# Editing a minibinder against a plant fatty acyl-CoA reductase

The starting design was a 63-residue minibinder that laid its β-strands against a fatty acyl-CoA reductase from flowering plants, possibly just one domain of the enzyme. All structures and binding effects described here are computed estimates that would need experiments to confirm them.

Target sequence: MDAGEVSEFFKHKSILVTGSTGFIAKLFVERILRIQPQVKKIYLLIRAPDNASVNDRMQKEVFKKEAFRVLREKHGGEFDSFISNKVTPIAGDVSVQNLGIKDMNLIQEMQKEIHIVVHSAATTRFNER

Starting binder sequence: MNIFQFKIGDHHITILGKKITKEEAEKYKKEIKEKIKNKKKDEVIIFDPESKKIILFPFLEDE

Predicted starting complex, target first:
């Protein structure tokens, strides 16, 4: 599948990404936001104690990392609003029933809105430091 | 609640969608298990609930 086909596949789609702090997931998210800014929404599943901390964890573990340097430079001062418009962090855990999400209204919304689920491969442990 | 979760090796798989039966979820589990046998480490696993297809998606740009 070439870059044009990849771009069209995600256009106007809402995507759930698991393993969101992993290296592979970061590269995937960066590529989509760079090549298909018309993606509708990306939901990032991130382990966190509560909804108040999940956004801070997303910023620290995902969007402040080196993988997003070019995208940050491209958007400059508008990067934070670009991310807040396109990306929604969700506190959860893939190993827990219902992704560890206790808000049933959120689960119903996700089932209605999400077109695509992306499952990242396990990362090697030496890359996770 | 139509969230089906299973683990295949190190992969945690979630199937999210309307009207997915337990039988269909088991079929998808078998398909994912087969696709993982030949999966490259630079691919992600995508489930498209509209087409009900399982796709190994390369995230690195082609050379």
């Amino acid at each position: 599948m070439d870059a044009g086909e990849v771009s069209e596949f995600f256009k106007h789609k809402s995507i759930l990404v698991t393993g969101s702090t992993g290296f592979i997931a970061k590269l995937f998210v960066e590529r989509i936001l760079r090549i298909q800014p018309q993606v509708k929404k990306i939901y990032l599943l991130i382990r966190a104690p509560d909804n108040a901390s999940v956004n801070d964890r997303m910023q620290k573990e995902v969007f402040k990392k080196e993988a997003f340097r070019v995208l940050r430079e491209k958007h400059g001062g508008e990067f934070d609003s670009f991310i807040s418009n396109k990306v929604t962090p969700i506190a959860g855990d893939v190993s827990v029933q219902n992704l560890g999400i206790k808000d049933m209204n959120l689960i119903q919304e996700m089932q209605k809105e999400i077109h695509i689920v992306v499952h990242s491969a396990a990362t090697t442990r030496f890359n996770e430091r | 609640m139509n969230i089906f979760q299973f683990k295949i090796g190190d992969h945690h798989i979630t199937i999210l969608g309307k009207k997915i039966t337990k039988e269909e979820a088991e079929k998808y589990k078998k398909e994912i298990k087969e696709k993982i046998k030949n999966k490259k480490k630079d691919e992600v696993i995508i489930f498209d609930p509209e087409s009900k297809k399982i796709i190994l998606f390369p995230f690195l740009e082609d050379e």

In the starting model, the binder's third strand paired with a target strand, with backbone hydrogen bonds joining binder Ile45 to target His119 and binder Phe47 to target Val117. On one side, binder Gln5 and His12 met the target loop running from Val94 to Leu99. On the other, binder Ile46, Ile55, Phe57 and Phe59 covered a hydrophobic helical face that included target Phe9, Phe10, Leu27 and Phe28.

Each design was made from the best one so far, called the parent. Its edits were carried forward only if it became the new parent.

## M1N, N2G and L16M

Carrying M1N, N2G and L16M, the binder was predicted to interact more strongly than the starting design, and it became the parent. At the binder's N-terminus, Asn1 gave up methionine's contact with target Met104 and formed a backbone hydrogen bond to target Gln111, while Gly2 stayed peripheral. On the second strand, binder Met16 kept target Met110 and Ile114 and traded Gln111 for target Leu16. Methionine's longer, flexible side chain may suit that hydrophobic patch, though the edits were not tested separately.

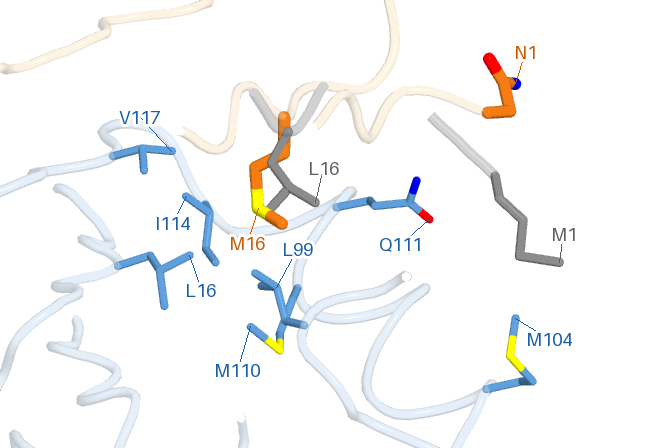
L16M and M1N near target Leu16, Met104, Met110, Gln111 and Ile114, with old side chains in gray, new ones in orange and target residues in blue. Each close-up shows one of several predicted models, with close polar atoms joined by dashes; the text counts only contacts that most of the models share.

## F47I and F59I

Put simply, F47I and F59I made the modelled binder stick more tightly, and both were carried forward. Binder Ile47 preserved the strand pairing with target Val117, and β-branched residues generally favor strands. In the C-terminal loop, binder Ile59 retained target Ile24, Leu27 and Phe28 and added side-chain contact and a backbone hydrogen bond with Arg31. Neither site seemed to need an aromatic ring.

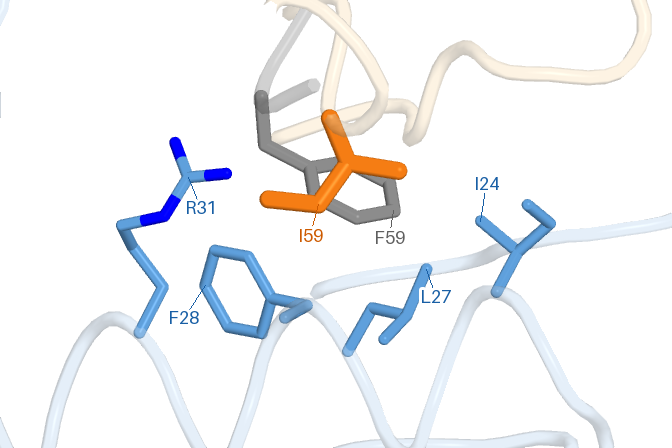
F59I beside target Ile24, Leu27, Phe28 and Arg31.

## H12L and I13S

H12L and I13S were expected to weaken the complex greatly. These second-strand positions had rested against target Val94 and Ser95, and against His119, respectively. Both replacements lost those contacts, the binder moved, and its Gln5 lost hydrogen bonds to target Val94 and Val96. Changing this strand may have unseated the neighboring one as well.

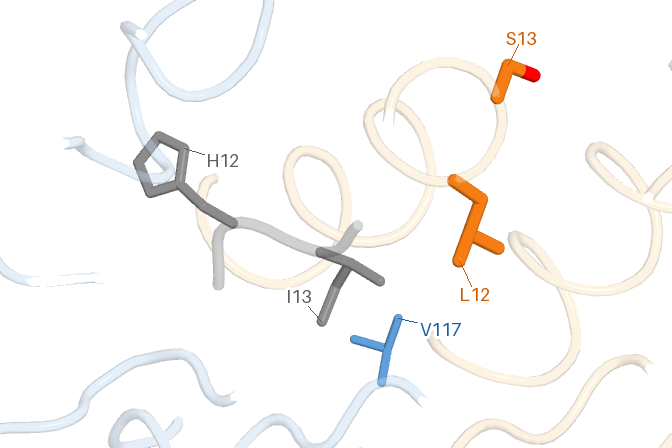
H12L and I13S near target Val117, with the old binder overlaid on the new pose.

## Q5L, I13L and I55E

Binding was modelled for Q5L, I13L and I55E, which together hurt it severely. No reliable bound arrangement emerged, so the new contacts could not be read. Leucine lacks the amide with which binder Gln5 had bonded to the backbone of target Val94, Val96 and Asn98. The other edits reshaped a contact with target His119 and put a charge beside target Met1, so any of them could have contributed.

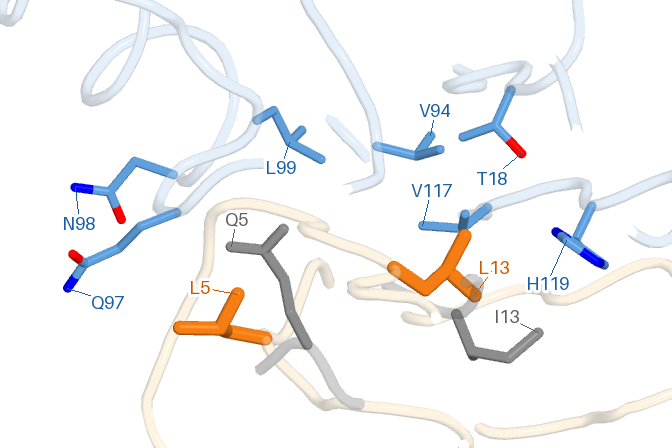
Q5L and I13L overlaid on the parent's pose, near target Val94, Gln97, Asn98 and His119.

## T14E and M16Q

In the presence of T14E and M16Q, predicted binding fell sharply. Binder Glu14 lost threonine's contact with target Leu99, Gln16 kept Gln111 but lost Met110 and Ile114, and the binder settled in a different position. These more polar side chains were probably a poor match for the hydrophobic surface under the second strand.

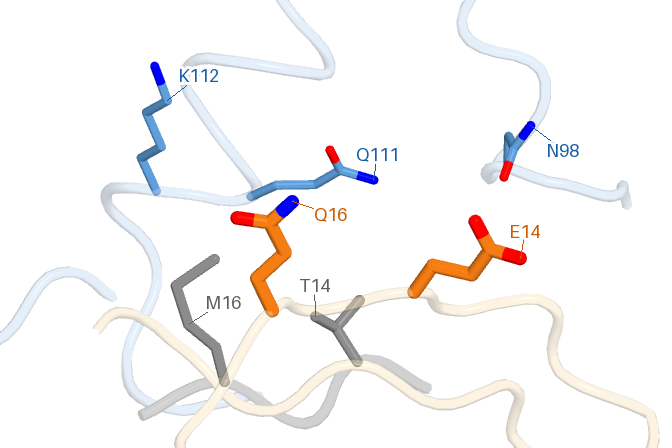
M16Q and T14E near target Asn98, Gln111 and Lys112, with the old binder overlaid on the new pose.

## Q5L and S51L

The design carrying Q5L and S51L underperformed the parent in predicted binding. Binder Leu5 only grazed the target loop that glutamine had hydrogen-bonded. Binder Leu51 gained contact with target Phe9, and binder Asp48 formed a salt bridge with target Lys13, but these gains apparently could not offset the lost bonds.

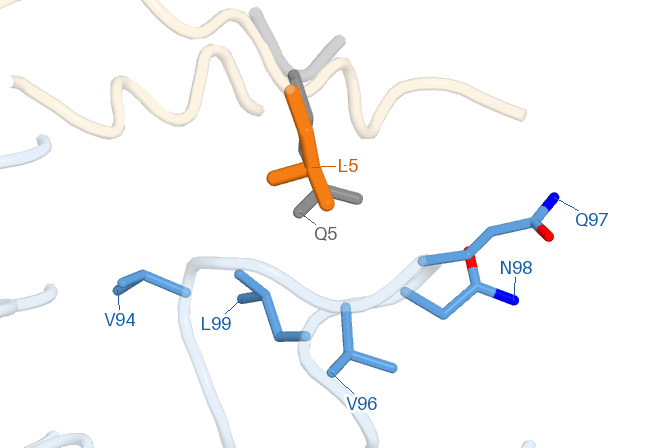
Q5L beside target Val94, Val96, Gln97, Asn98 and Leu99.

## N1K and E61Q

Carrying N1K and E61Q, the binder formed a predicted interaction that roughly matched the parent's, so the parent stayed. Binder position 1 only skimmed target Gln111 in both models, and position 61 made no lasting contact. Charge seemed to matter little at these terminal sites.

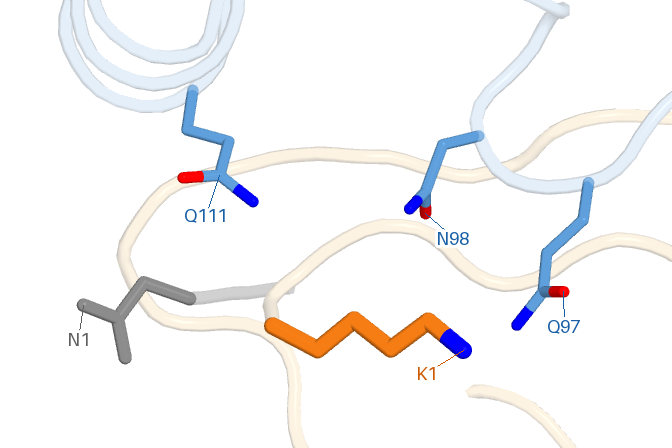
N1K near target Gln97, Asn98 and Gln111, with the old binder overlaid on the new pose.

## K18Y and D42I

Put simply, K18Y and D42I made the modelled binder stick far less tightly. Both loop positions had been marginal to the interface. Binder Tyr18 made a backbone hydrogen bond with target Gln111, and Ile42 brushed target Ala121. Nearby, binder Val44 lost target Val118 and Ser120, but the mixed gains and losses did not explain so large a drop.

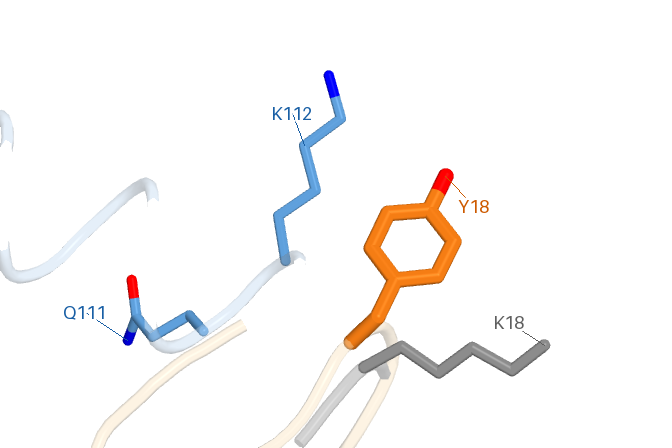
K18Y beside target Gln111 and Lys112.

## D10Q and I45F

D10Q and I45F were expected to leave binding about unchanged, and they were not kept. Binder Gln10 remained at the rim, while Phe45 preserved both backbone pairing and side-chain contact with target His119. Strand pairing uses main-chain atoms, which may explain why the larger ring was tolerated.

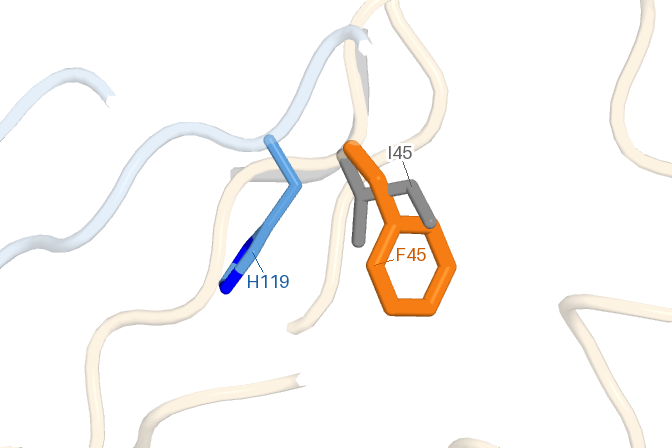
I45F beside target His119.

## N1D, H12T and E43K

Binding was modelled for N1D, H12T and E43K, which impaired it greatly. Binder Asp1 stayed peripheral, and Lys43 gained a backbone bond to target Ala121. The shorter Thr12 still reached target Val94 but lost Ser95, and binder Gln5 lost contact with target Gln97. A looser hold on that loop was a plausible cause, although both charge changes were also present.

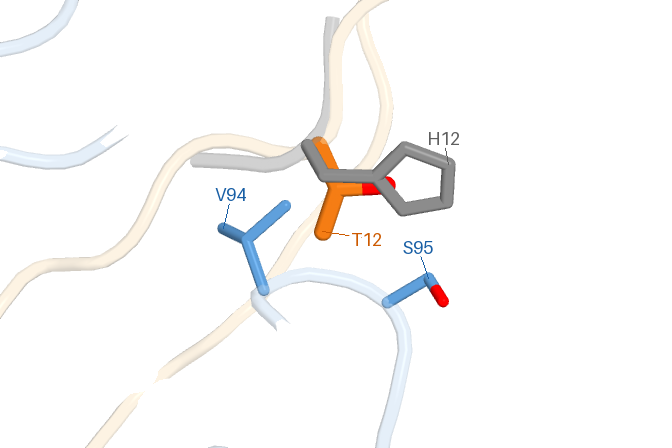
H12T beside target Val94 and Ser95.

## Q5R and D48K

In the presence of Q5R and D48K, predicted binding was greatly diminished, and the model could not place the binder with confidence. Arginine may have fitted the target's backbone groups less well than the compact Gln5. Binder Asp48 had lain against target Phe9 and Ile116, and reversing its charge may also have been costly.

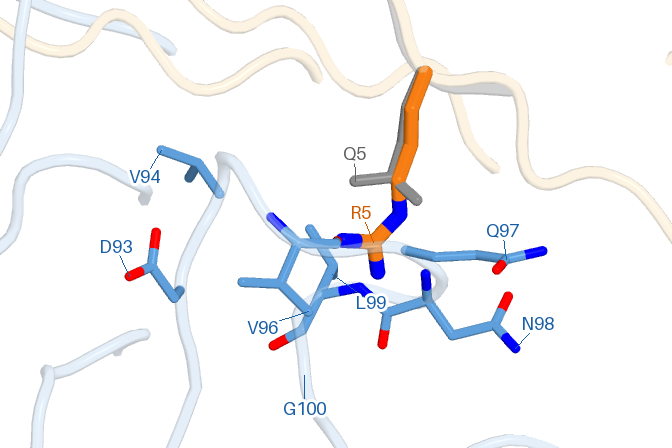
Q5R overlaid on the parent's pose, near target Val94, Val96, Gln97 and Asn98.

## P49I and F57L

The design carrying P49I and F57L far outperformed the parent in predicted binding and replaced it. Binder Pro49, just past the third strand, had only brushed target His115. Ile49 lay against that residue and formed a backbone hydrogen bond with it. Proline has no backbone NH to donate, so replacing it plausibly extended the strand pairing.

On the fourth strand, binder Leu57 met target Phe28 where phenylalanine had met Val6, and neighboring Pro58 gained a backbone bond to target Arg31. Either edit, or both, could have driven the gain.

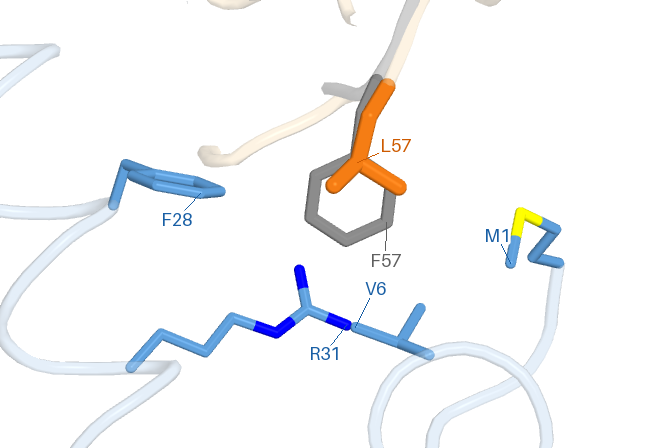
F57L among target Met1, Val6, Phe28 and Arg31.

## D10V, E43D and I45V

Carrying D10V, E43D and I45V, the binder was predicted to interact more weakly than the parent. Binder Val10 and Asp43 stayed marginal, and Val45 still paired with target His119. The cost may have been indirect, since binder Lys39 and Pro58 lost hydrogen bonds to target Ser120 and Arg31, respectively.

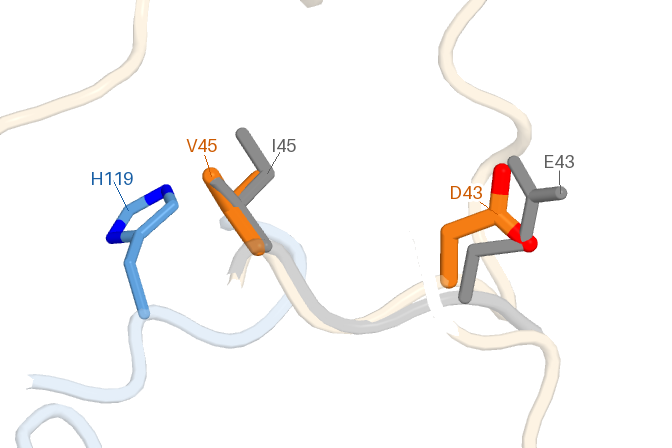
I45V and E43D, with target His119.

## Q5L, I45Y and I47P

Put simply, Q5L, I45Y and I47P left the modelled binder far less able to stick, with no dependable placement on the target. Leu5 again removed the hydrogen-bonding amide, and Tyr45 added bulk where the binder had met target His119. Pro47 removed a backbone NH from the position paired with target Val117, a likely further penalty.

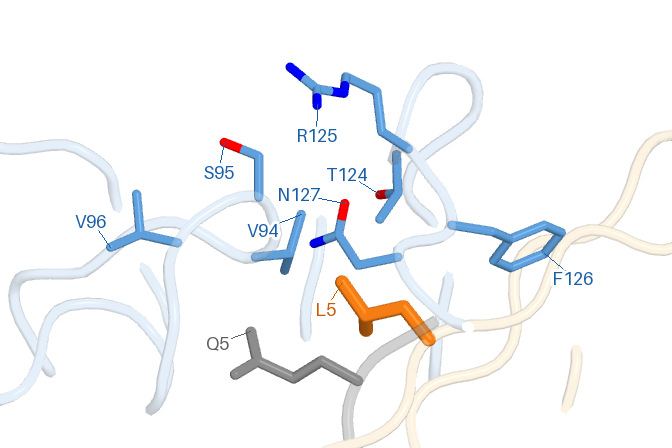
Q5L near target Val94, Ser95, Val96 and Arg125.

## D42G and S51N

D42G and S51N were expected to weaken the complex greatly. Neither new loop residue held a steady target contact, yet the binder shifted and its His11 lost a hydrogen bond to target His119. Altered loop conformations were a possible cause, but direct contacts offered no explanation.

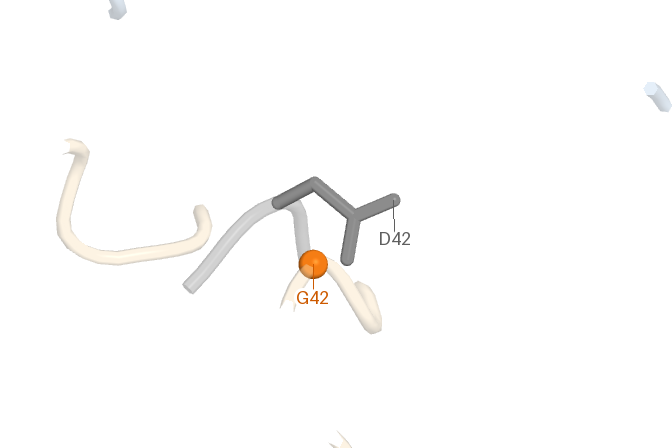
D42G, with the old binder overlaid on the new pose and no target residue close enough to draw.

## Q5R and H12R

Binding was modelled for Q5R and H12R, which reduced it sharply. Binder Arg5 bonded to the backbone of target Ser95 and Val96 but lost Val94 and Asn98. Arg12 retained histidine's neighbors, yet the binder moved and its His11 lost target His119 and Ala122. The long arginines seemed able to make contacts only at the expense of the wider fit.

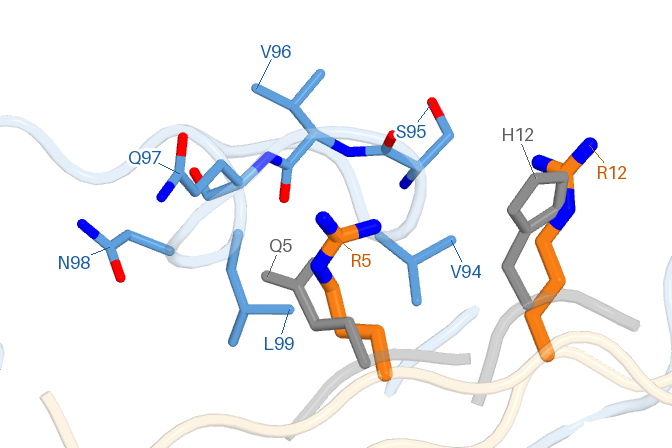
Q5R and H12R beside the target loop from Val94 to Leu99.

## K41P and E50T

In the presence of K41P and E50T, predicted binding appeared essentially unaffected, and the parent stayed. Binder Pro41 skimmed target Ile24 as lysine had, while Thr50 touched target His115 more lightly than glutamate. A new salt bridge between binder Asp10 and target Arg125 brought no evident net benefit.

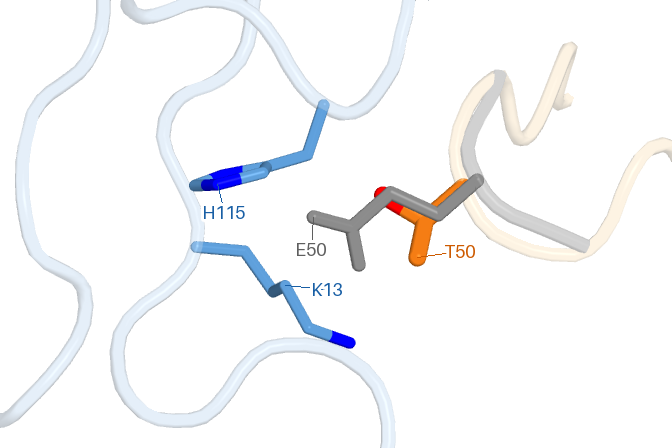
E50T near target Lys13 and His115.

## K41P and L60I

The design carrying K41P and L60I roughly matched the parent in predicted binding and was set aside. Binder Pro41 was again peripheral. Binder Ile60 rested against target Ile24, whereas leucine had grazed Leu27, a modest hydrophobic rearrangement at the edge of the site.

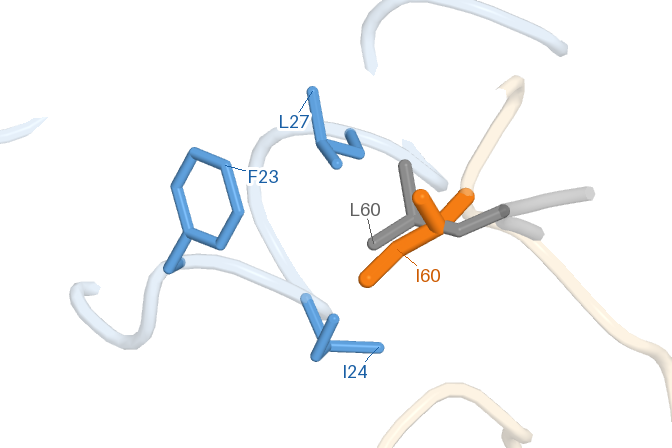
L60I near target Phe23, Ile24 and Leu27.

## D42G and I55Y

Carrying D42G and I55Y, the binder had a predicted interaction close to the parent's, so neither edit was kept. Binder Tyr55 covered target Phe9 as isoleucine had, and Gly42 stayed marginal near target Ile24. Because glycine was tolerated here, the earlier drop with D42G may have come from S51N or from that particular combination.

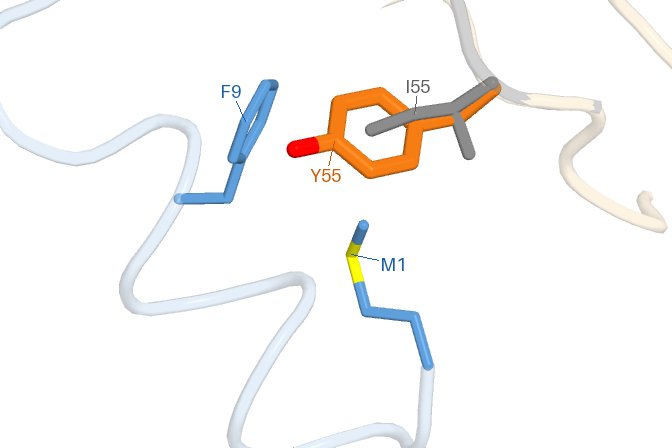
I55Y beside target Met1 and Phe9.

## The resulting design and what the target favors

The best design overall was the one that introduced P49I and F57L, on top of M1N, N2G, L16M, F47I and F59I. It was predicted to bind far better than the start, with a confidently modelled interface.

Final binder sequence: NGIFQFKIGDHHITIMGKKITKEEAEKYKKEIKEKIKNKKKDEVIIIDIESKKIILLPILEDE

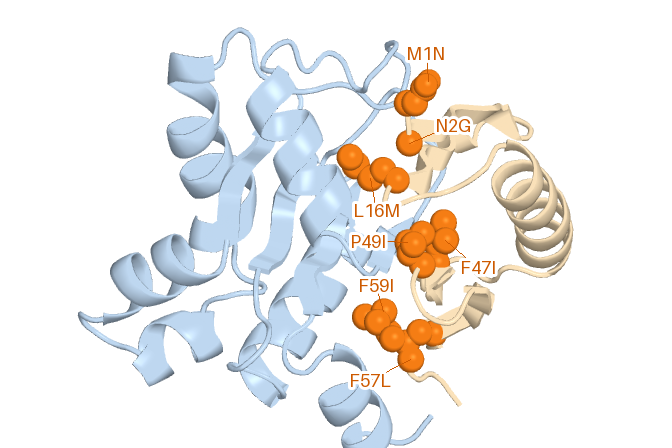
The final complex, with the target in pale blue, the binder in pale orange and side chains that differ from the start as orange spheres.

The predictions favored continuous backbone pairing of binder positions 45, 47 and 49 with target His119, Val117 and His115. Isoleucine served at each, and phenylalanine was tolerated at 45. Around that strand they favored hydrophobic side chains: binder Met16 against target Leu16, Met110 and Ile114, Ile46 and Ile55 against target Phe9, and the aliphatic Leu57 and Ile59 on the target helix bearing Phe28.

At the target's Val94 to Leu99 loop, they favored keeping binder Gln5 for its hydrogen bonds and His12 for its fit. Every design replacing either fared worse, though always alongside other edits. The predictions also argued against proline at binder positions 47 and 49, and against making positions 14 and 16 more polar together. Edits at rim positions 41, 50, 60 and 61 changed little, but designs altering Ser51 lost predicted affinity, so a loop with little target contact was not necessarily free to change.